# Fitting a nanobody to an abasic site processing protein

Our starting design is a 123-residue nanobody, modelled against the abasic site processing protein from Eubacteriales.

Target sequence: MCGRFYIPEKEMDDFAKLVSEVERHLIKKHGEIFPGDTVPIITPDSGERKVHAVKWGFPSPNGKKLIFNARSETISEKQMFRTPFLKRRCLVPATGFFEWKKSGNKKIKHLISIDNKLFYMAGIFWFFRGKSDDYVFPAFTILTTDANEKIQKIHNRMPVIISERDMDRWLFSTDTAELVSMLRAADNDKTYIAEVT

Starting nanobody: QVQLVESGGGLVQAGGSLRLSCAASGSVTNIYSMGWYRQAPGKERELVAAIFSSGLTYYADSVKGRFTISRDNAKNTVYLQMNSLKPEDTAVYYCNFRLLDLGSGSNPLIPYWGKGTPVTVSS

This is the structural model for those sequences.
């Protein structure tokens, strides 16, 4: 389960400049990003990439928790995810994500990067009602898959990573088989892992 | 289909106050945000204040502590209370609503703008 990722100040500032002025003020921090935080994500709009400030985590039906991951293996079957997967895909920029390896009674934090640069996690987004029935807000969740061999030594799941050459297909394709083919683990030889003290 | 009508602008002396109102006509549902922008002659339009569905508010640095945005949920109305007005606040003030229209295709956040209400602050 991917419950934390990382965006340094420079990359956050670069993406924040691309959102509307009013949305930019919803972005409160950089560095470690938690469920419930608002960050820039890349969304489709009439054949163009747009950037919007969106909260991480679908509200659960009872409102008590956030659903911040969606398993790619069942994404077309789950009612909460099926329509967002078909119509509301997004890309979530990051420079790393965190996982914890259980070692005896301890959990050891690791920072995982892909190709040691900015990468894009596959996401889906939707619109939900706020406290008033007249108000709405967007939220996203990150798609996950089985971890590659390197990450498997730490945790059994990883986010789906979309390569730069696949970004437009991920955002704009209407071919479900093509979309499903992209829901795979990143290559082992591009995966870098470091213990964080 | 949705029309925004601003009111409450006018001429006021420096140090004075004005309260701007923006009411939506027509059926208004699925509000993402409401806000106020202003445009002084020869300048670009700038965001002054906004309120989101979460209740979170934003204020430009130039108006913090002097201006207050609020809403009346029952009437689909947004207000801007402008206190301690300065000549630099002279501009046309525009109301903006952003509504979600899930049936509108690829860009579901649809902006609506009022025609603007002029505010002049004399020294």
């Amino acid at each position: 389960m991917c419950g934390r990722f990382y965006i340094p100040e420079k990359e956050m500032d670069d993406f924040a400049k691309l959102v509307s002025e009013v949305e930019r003020h919803l972005i409160k921090k950089h560095g470690e990003i938690f469920p419930g935080d608002t960050v820039p994500i890349i969304t489709p709009d009439s054949g163009e990439r747009k950037v919007h400030a969106v909260k991480w985590g679908f509200p659960s039906p009872n409102g008590k928790k956030l659903i911040f991951n969606a398993r790619s293996e069942t994404i077309s079957e789950k009612q909460m995810f099926r329509t967002p997967f078909l119509k509301r895909r997004c890309l979530v920029p990051a420079t790393g994500f965190f996982e914890w390896k259980k070692s005896g009674n301890k959990k050891i934090k690791h920072l995982i990067s892909i190709d040691n640069k900015l990468f894009y996690m596959a996401g889906i987004f939707w619109f939900f009602r706020g406290k008033s029935d007249d108000y709405v807000f967007p939220a996203f969740t990150i798609l996950t898959t089985d971890a590659n061999e390197k990450i498997q030594k730490i945790h059994n799941r990883m986010p789906v990573i979309i390569s730069e050459r696949d970004m437009d297909r991920w955002l704009f394709s209407t071919d479900t088989a093509e979309l499903v083919s992209m829901l795979r683990a990143a290559d082992n030889d591009k995966t870098y892992i470091a213990e964080v003290t | 289909q949705v029309q925004l009508v601003e009111s409450g602008g006018g001429l006021v002396q420096a140090g004075g106050s004005l309260r701007l109102s923006c009411a939506a006509s027509g059926s208004v549902t699925n509000i993402y945000s409401m806000g106020w922008y202003r445009q002084a002659p020869g300048k670009e339009r700038e965001l002054v204040a906004a309120i989101f569905s979460s209740g979170l508010t934003y204020y430009a640095d130039s108006v913090k502590g002097r201006f207050t945005i609020s809403r009346d949920n029952a009437k689909n109305t947004v207000y801007l209370q402008m206190n301690s007005l300065k000549p630099e606040d002279t501009a046309v003030y525009y109301c903006n609503f952003r509504l979600l229209d899930l049936g509108s295709g690829s860009n579901p956040l649809i902006p609506y703008w009022g025609k603007g209400t002029p505010v002049t602050v004399s020294s």

Residues are numbered sequentially along each chain, not by an antibody scheme. All structures and binding effects here are computed predictions, with no laboratory measurement behind them.

The nanobody's CDR1 loop forms backbone hydrogen bonds with the target's Asp134 and Val136. Its framework residue Leu47 and CDR2 residues Phe52 and Tyr58 rest against a target helix bearing Glu21, Val22, His25 and Leu26. From CDR3, Leu100, Pro108 and Leu109 gather around the target's Phe127, which lies on a strand.

Each variant is made from the best design so far, the incumbent, and compared with it.

## 1. T29N

Imagine a binder that differs from the incumbent only by T29N: how does its affinity compare? It is predicted to be roughly unchanged. Threonine and asparagine are both small and polar, and at this CDR1 position either one merely grazes the target's Asp134. The starting design stays.

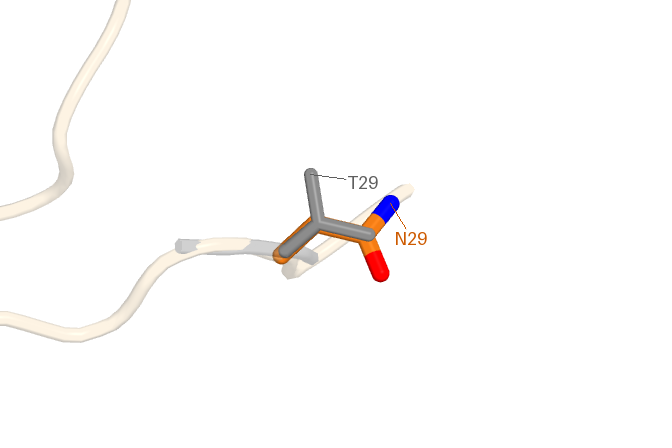
T29N, with the old side chain gray and the new one orange; target residues, blue in close-ups, are too distant to appear here. Only one of the repeated predictions is pictured each time, with dashes for its possible hydrogen bonds; the description keeps to bonds found in a majority of the models.

## 2. F52P

Does F52P raise binding? In the prediction it does, and this variant becomes the incumbent. Proline gives up the aromatic ring's packing against the target's Val22 and Leu26, and the binder's Tyr58 and Ser106 lose hydrogen bonds. In exchange, binder Tyr32 meets target Phe127, binder Ala50 meets target Val22, and the backbone of binder Leu56 bonds to target His25. The benefit may come from this resettling more than from proline's own faint contacts.

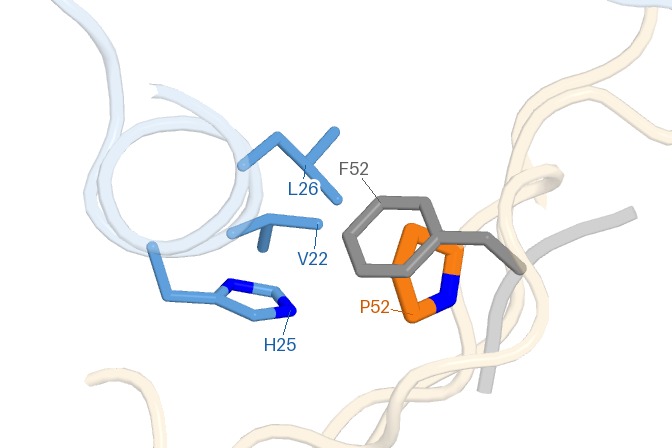
F52P beside the target's Val22, His25 and Leu26.

## 3. P108I

What happens to binding with P108I? It is predicted to go down, so Pro108 stays. This CDR3 proline only brushes the target's Arg88, yet with isoleucine the binder cannot be placed reliably. So light a contact explains little; perhaps proline's constrained backbone holds the loop in shape.

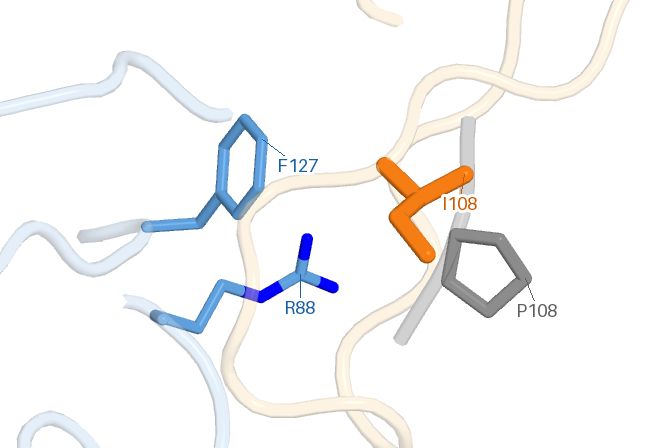
P108I, laid onto the earlier design's pose, with the target's Arg88 and Phe127.

## 4. I31L

Is a colleague justified in thinking that I31L binds more poorly than the incumbent? Yes, predicted binding is weaker, and we keep Ile31. This CDR1 residue lies against the target's Asp134 and pairs its backbone with those of Asp134 and Val136. Leucine yields no dependable pose. Isoleucine branches closer to the backbone, which may favor the extended shape that such pairing needs.

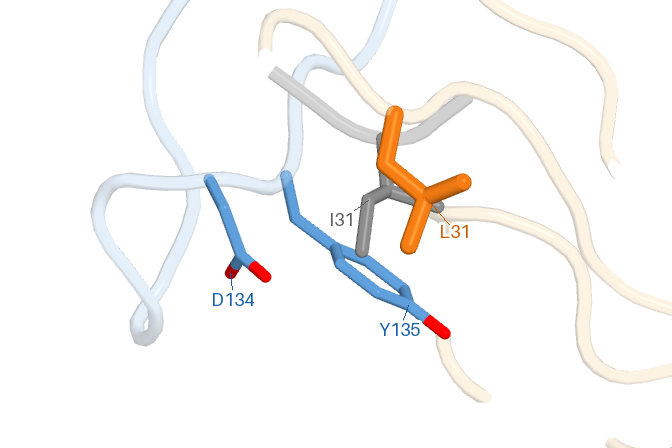
I31L near the target's Asp134 and Tyr135.

## 5. A50P

True or false: A50P would outperform the incumbent? False, the two are predicted to tie, and Ala50 remains. Proline loosens this CDR2 position's contact with the target's Val22. Elsewhere the binder's Tyr32 and Leu56 lose contacts, while its Ser106 gains a hydrogen bond to the backbone of target Ser46, possibly offsetting the losses.

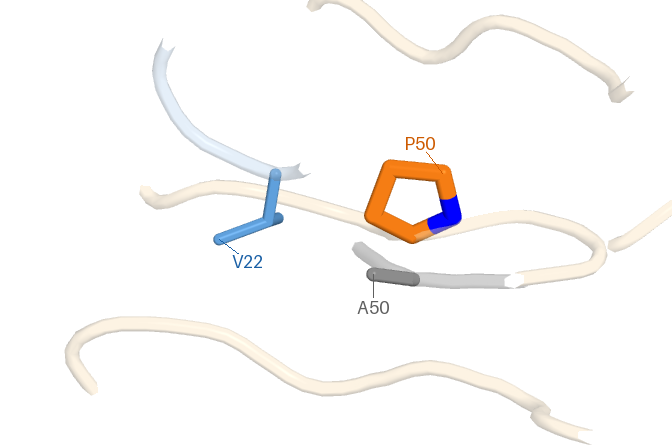
A50P next to the target's Val22.

## 6. L100R

Suppose the only change is L100R: where does affinity end up? Far below the incumbent's, by prediction. In CDR3, Leu100 nestles against the target's Phe127 and Val136, whereas the arginine variant finds no convincing placement. A charged group is probably costly to bury against these nonpolar side chains. Leucine is retained.

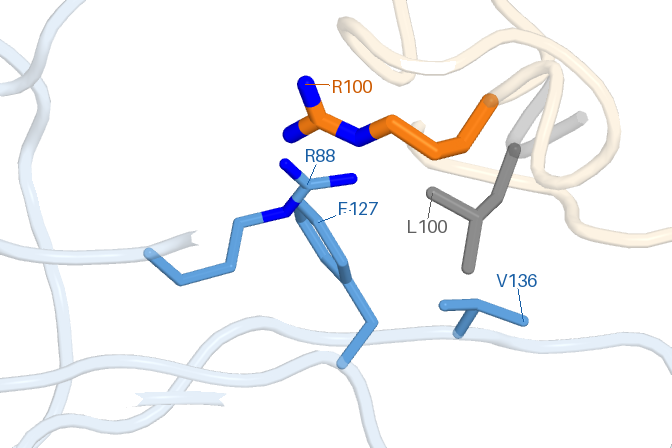
L100R with the target's Arg88, Phe127 and Val136.

## 7. Y58E

Would you say Y58E raises binding? It doesn't; predicted binding falls sharply, and Tyr58 stays. In this incumbent the CDR2 tyrosine leans on the target's Glu21, and with glutamate the pose becomes uncertain. Replacing a broad ring with a negative charge beside another glutamate plausibly trades packing for repulsion.

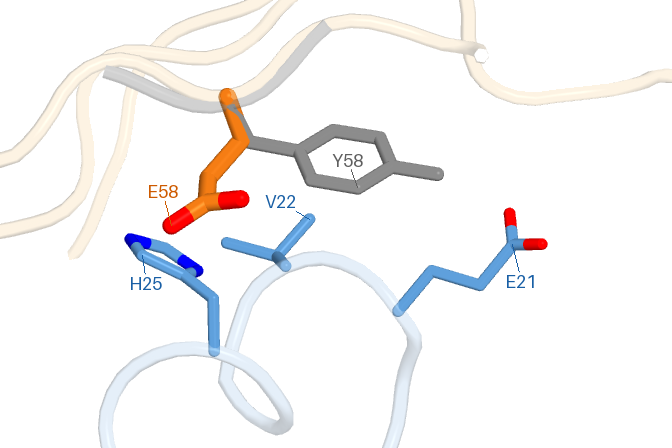
Y58E, laid onto the earlier design's pose, with the target's Glu21, Val22 and His25.

## 8. G105Y

What becomes of binding in the G105Y variant? It is expected to stay put. The backbone of Gly105, in CDR3, hydrogen-bonds to the target's Lys87, while tyrosine finds no lasting partner. Gains elsewhere, including a hydrogen bond from binder Asn107 to target Arg88, may compensate. The incumbent is unchanged.

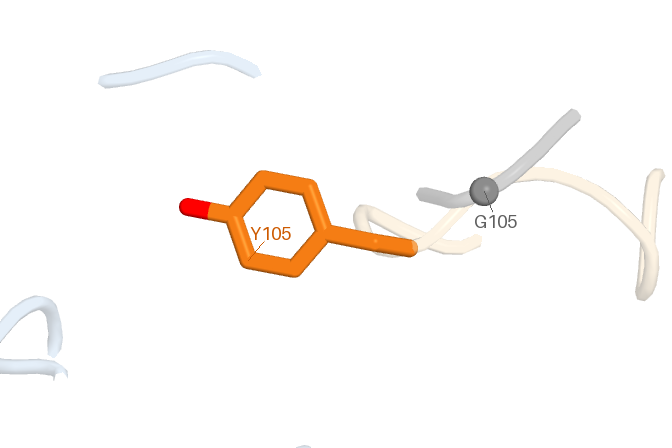
G105Y, with the old binder laid onto the new pose and no target residue near enough to draw.

## 9. L102I and L109F

A colleague expects L102I with L109F to bind more poorly; do you agree? The prediction says it binds more strongly, and both CDR3 mutations carry forward. Leu102 hardly reaches the target's Arg129, but Ile102 settles against its Phe127. Binder position 109 moves from Phe127 to the target's His52, Phe125 and Pro138, a group of rings well suited to phenylalanine.

The whole pose shifts too, bringing binder Pro52 onto target Leu26 and costing the binder's Asn30 and Ser53 their hydrogen bonds. Better hydrophobic packing is a reasonable explanation, but we cannot credit either mutation alone.

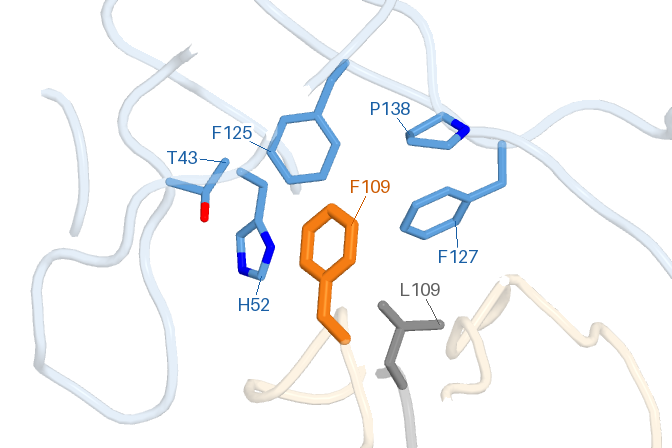
L109F among the target's Thr43, His52, Phe125, Phe127 and Pro138.

## 10. P52F

True or false: P52F, which restores the original residue, would beat the incumbent? True, and by a large predicted margin, so it takes over. Proline contacts only Leu26 on the target helix, while phenylalanine covers Val22 as well. The binder's Ser53 regains its bond to the backbone of target Val136, although binder Ile31 loses its own, and binder Tyr32 moves onto target Phe137.

Recall that the opposite swap helped earlier. The shifted pose that came with the CDR3 mutations may have changed which side chain fits here.

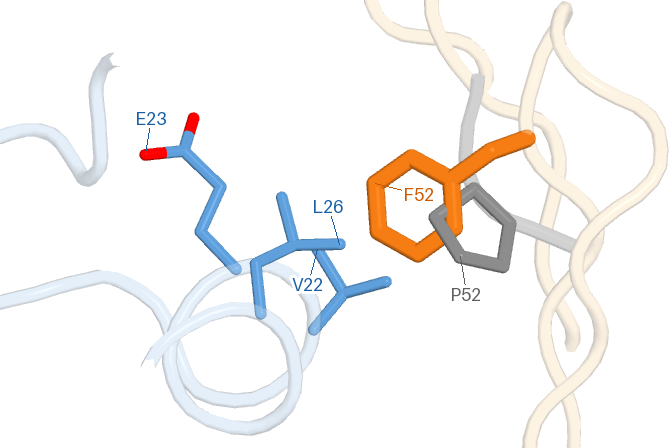
P52F beside the target's Val22, Glu23 and Leu26.

## 11. I102F

Picture the incumbent with just I102F added: how does its affinity compare? Modelled affinity is higher, and this variant is the new incumbent. Isoleucine contacts the target's Phe127 alone; phenylalanine keeps that contact and extends to Phe128, Arg129 and Val136. The larger, flat side chain appears to cover more of these target strands without disturbing the other contacts.

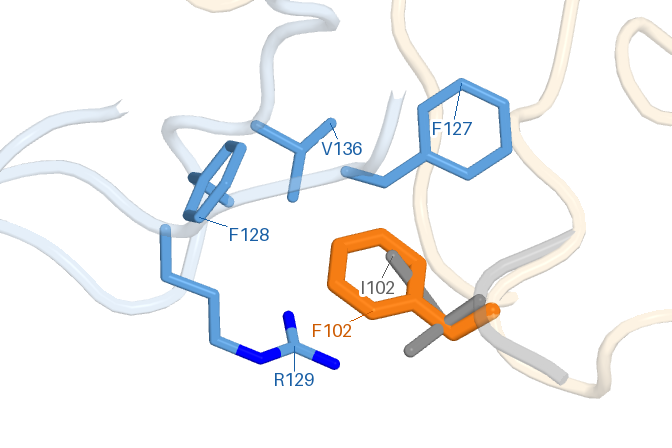
I102F with the target's Phe127, Phe128, Arg129 and Val136.

## 12. F52W

Does F52W strengthen binding? It doesn't; computed binding is flat, and Phe52 stays. Both CDR2 side chains rest on the target's Val22 and Leu26. Tryptophan picks up no new partner, which suggests that one ring already covers the useful surface.

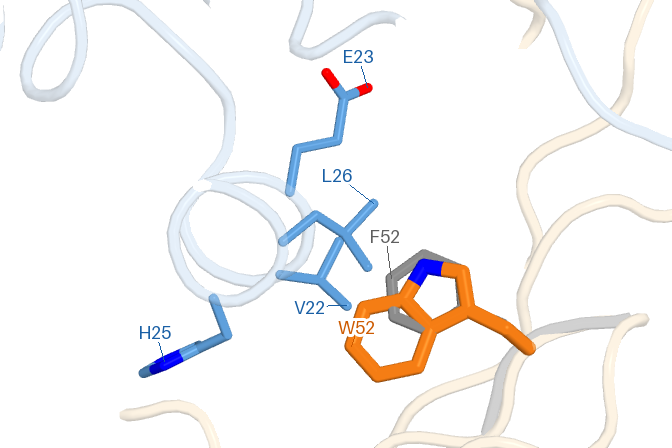
F52W against the target's Val22, Glu23, His25 and Leu26.

## 13. N30V

What does N30V do to binding? The prediction is a steep drop, so we keep Asn30. This CDR1 asparagine now hydrogen-bonds to the target's Arg129. Valine has no polar group for that job and lies against target Val136 instead. The binder's Tyr32, Leu47 and Asn73 also lose contacts, so the damage seems to spread, despite a new bond from binder Ser106 to target Arg88.

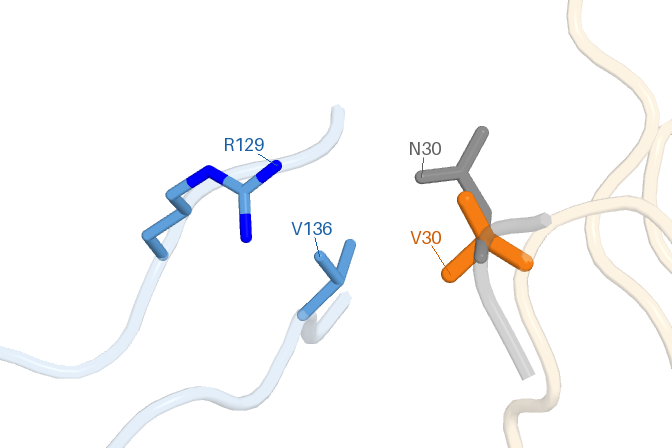
N30V near the target's Arg129 and Val136.

## 14. Y58D

Is it true, as a colleague suspects, that Y58D binds more poorly? No, predicted binding is comparable, and the incumbent stands. Like tyrosine, aspartate touches the target's His25 and hydrogen-bonds to it. Glutamate fared very differently, but in a design where binder position 58 lay against target Glu21. The change of neighbor may explain why an acid is now tolerated, though the two acids also differ in length.

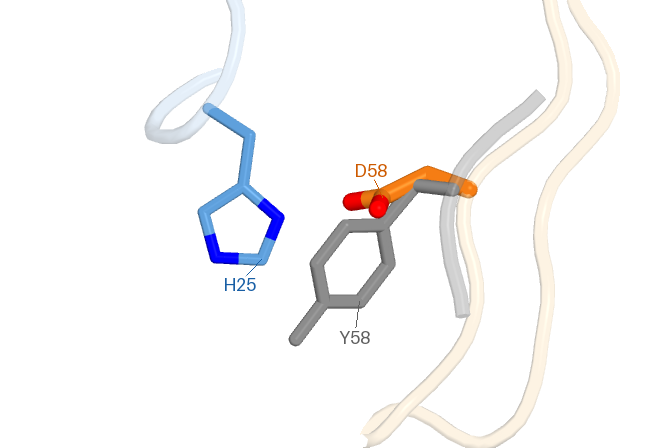
Y58D beside the target's His25.

## 15. L100G

True or false: L100G would outdo the incumbent? False, it is predicted to underperform, and Leu100 stays. Leucine now sits against the target's Phe127, Val136 and Phe137, while glycine scarcely reaches the first two. The bond from binder Asn30 to target Arg129 also disappears. Together with the arginine result, this suggests a need for nonpolar bulk here.

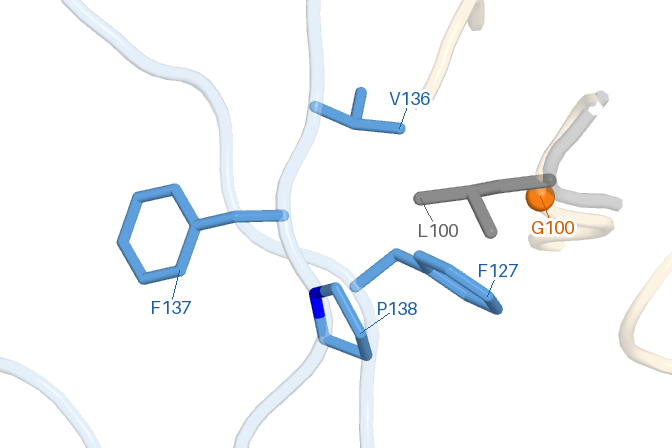
L100G with the target's Phe127, Val136, Phe137 and Pro138.

## 16. S53R

Imagine changing nothing but S53R: how does affinity compare? It is predicted to be much lower, so serine remains. In CDR2, Ser53 tucks against the target's Tyr135 and hydrogen-bonds to the backbone of its Val136. With arginine, no trustworthy pose emerges. The long side chain is probably too large for so close an approach.

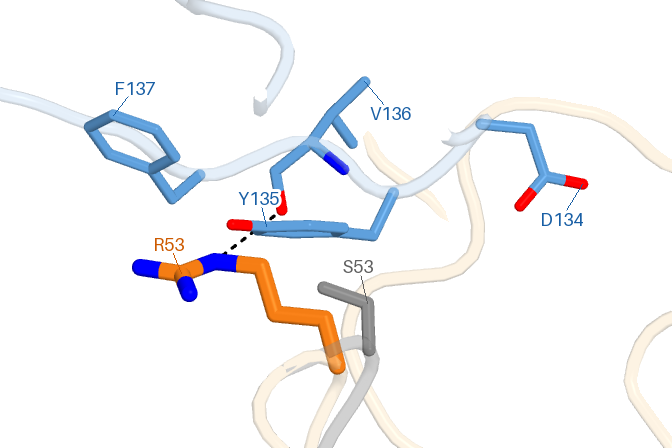
S53R near the target's Asp134, Tyr135, Val136 and Phe137.

## 17. F102M and F109Y

Do F102M and F109Y together raise binding? They don't; they lower it in the prediction, and neither is kept. Both CDR3 positions leave the target surface around Phe127 for the helix, where Met102 meets target His25 and Tyr109 skims target Leu26. Losing a ring at one site or adding a hydroxyl at the other could upset the packing, but this pair cannot tell us which.

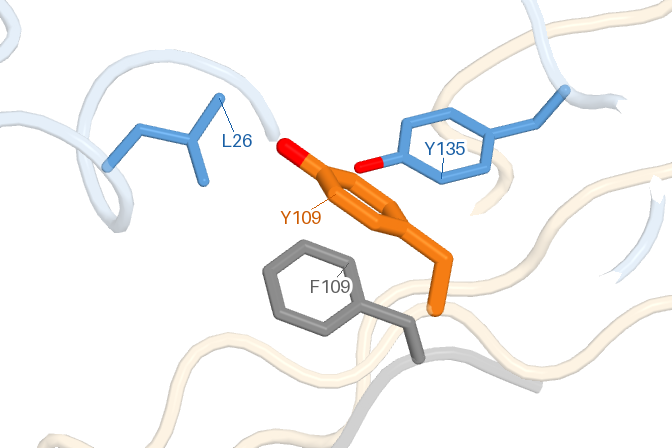
F109Y, with the old binder laid onto the new pose, near the target's Leu26 and Tyr135.

## What this target wants

The best design overall is variant 11, predicted to bind far better than the start. Because binder position 52 returns to phenylalanine, its net mutations are just L102F and L109F.

Final nanobody: QVQLVESGGGLVQAGGSLRLSCAASGSVTNIYSMGWYRQAPGKERELVAAIFSSGLTYYADSVKGRFTISRDNAKNTVYLQMNSLKPEDTAVYYCNFRLLDFGSGSNPFIPYWGKGTPVTVSS

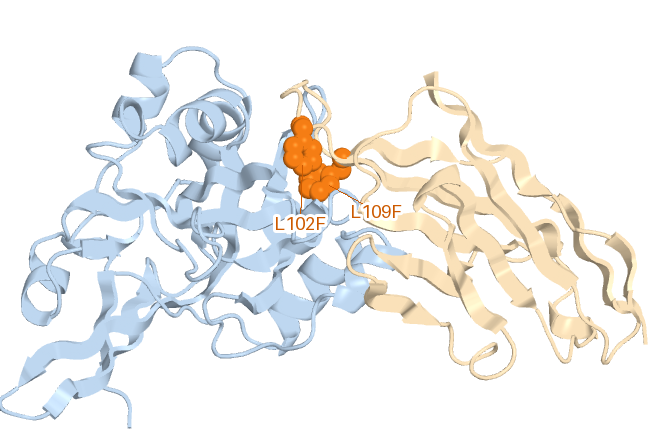
The whole final complex, with the target pale blue, the binder pale orange and the side chains changed by L102F and L109F as orange spheres.

The predictions favor broad hydrophobic coverage of the target strands around Phe125, Phe127 and Val136. The binder supplies it from CDR3, with leucine at 100, proline at 108 and phenylalanines at 102 and 109. Of those two aromatic rings, only Phe102 is supported by a single mutation.

On the target helix, the final pose favors an aromatic at binder position 52 over target Val22 and Leu26, with tryptophan no better than phenylalanine. Binder position 58 accepts either tyrosine or aspartate as a partner for target His25. The predictions also favor two small polar binder residues: Asn30, bonding to target Arg129, and Ser53, bonding to the backbone of target Val136.

They disfavor arginine or glycine at binder position 100, arginine at 53, valine at 30, and glutamate at 58 when it neighbors target Glu21. Even nonpolar replacements for the binder's Ile31 and Pro108 fare poorly, perhaps because loop shape matters. These preferences can depend on context, so after a pose shifts, an earlier choice is worth testing again.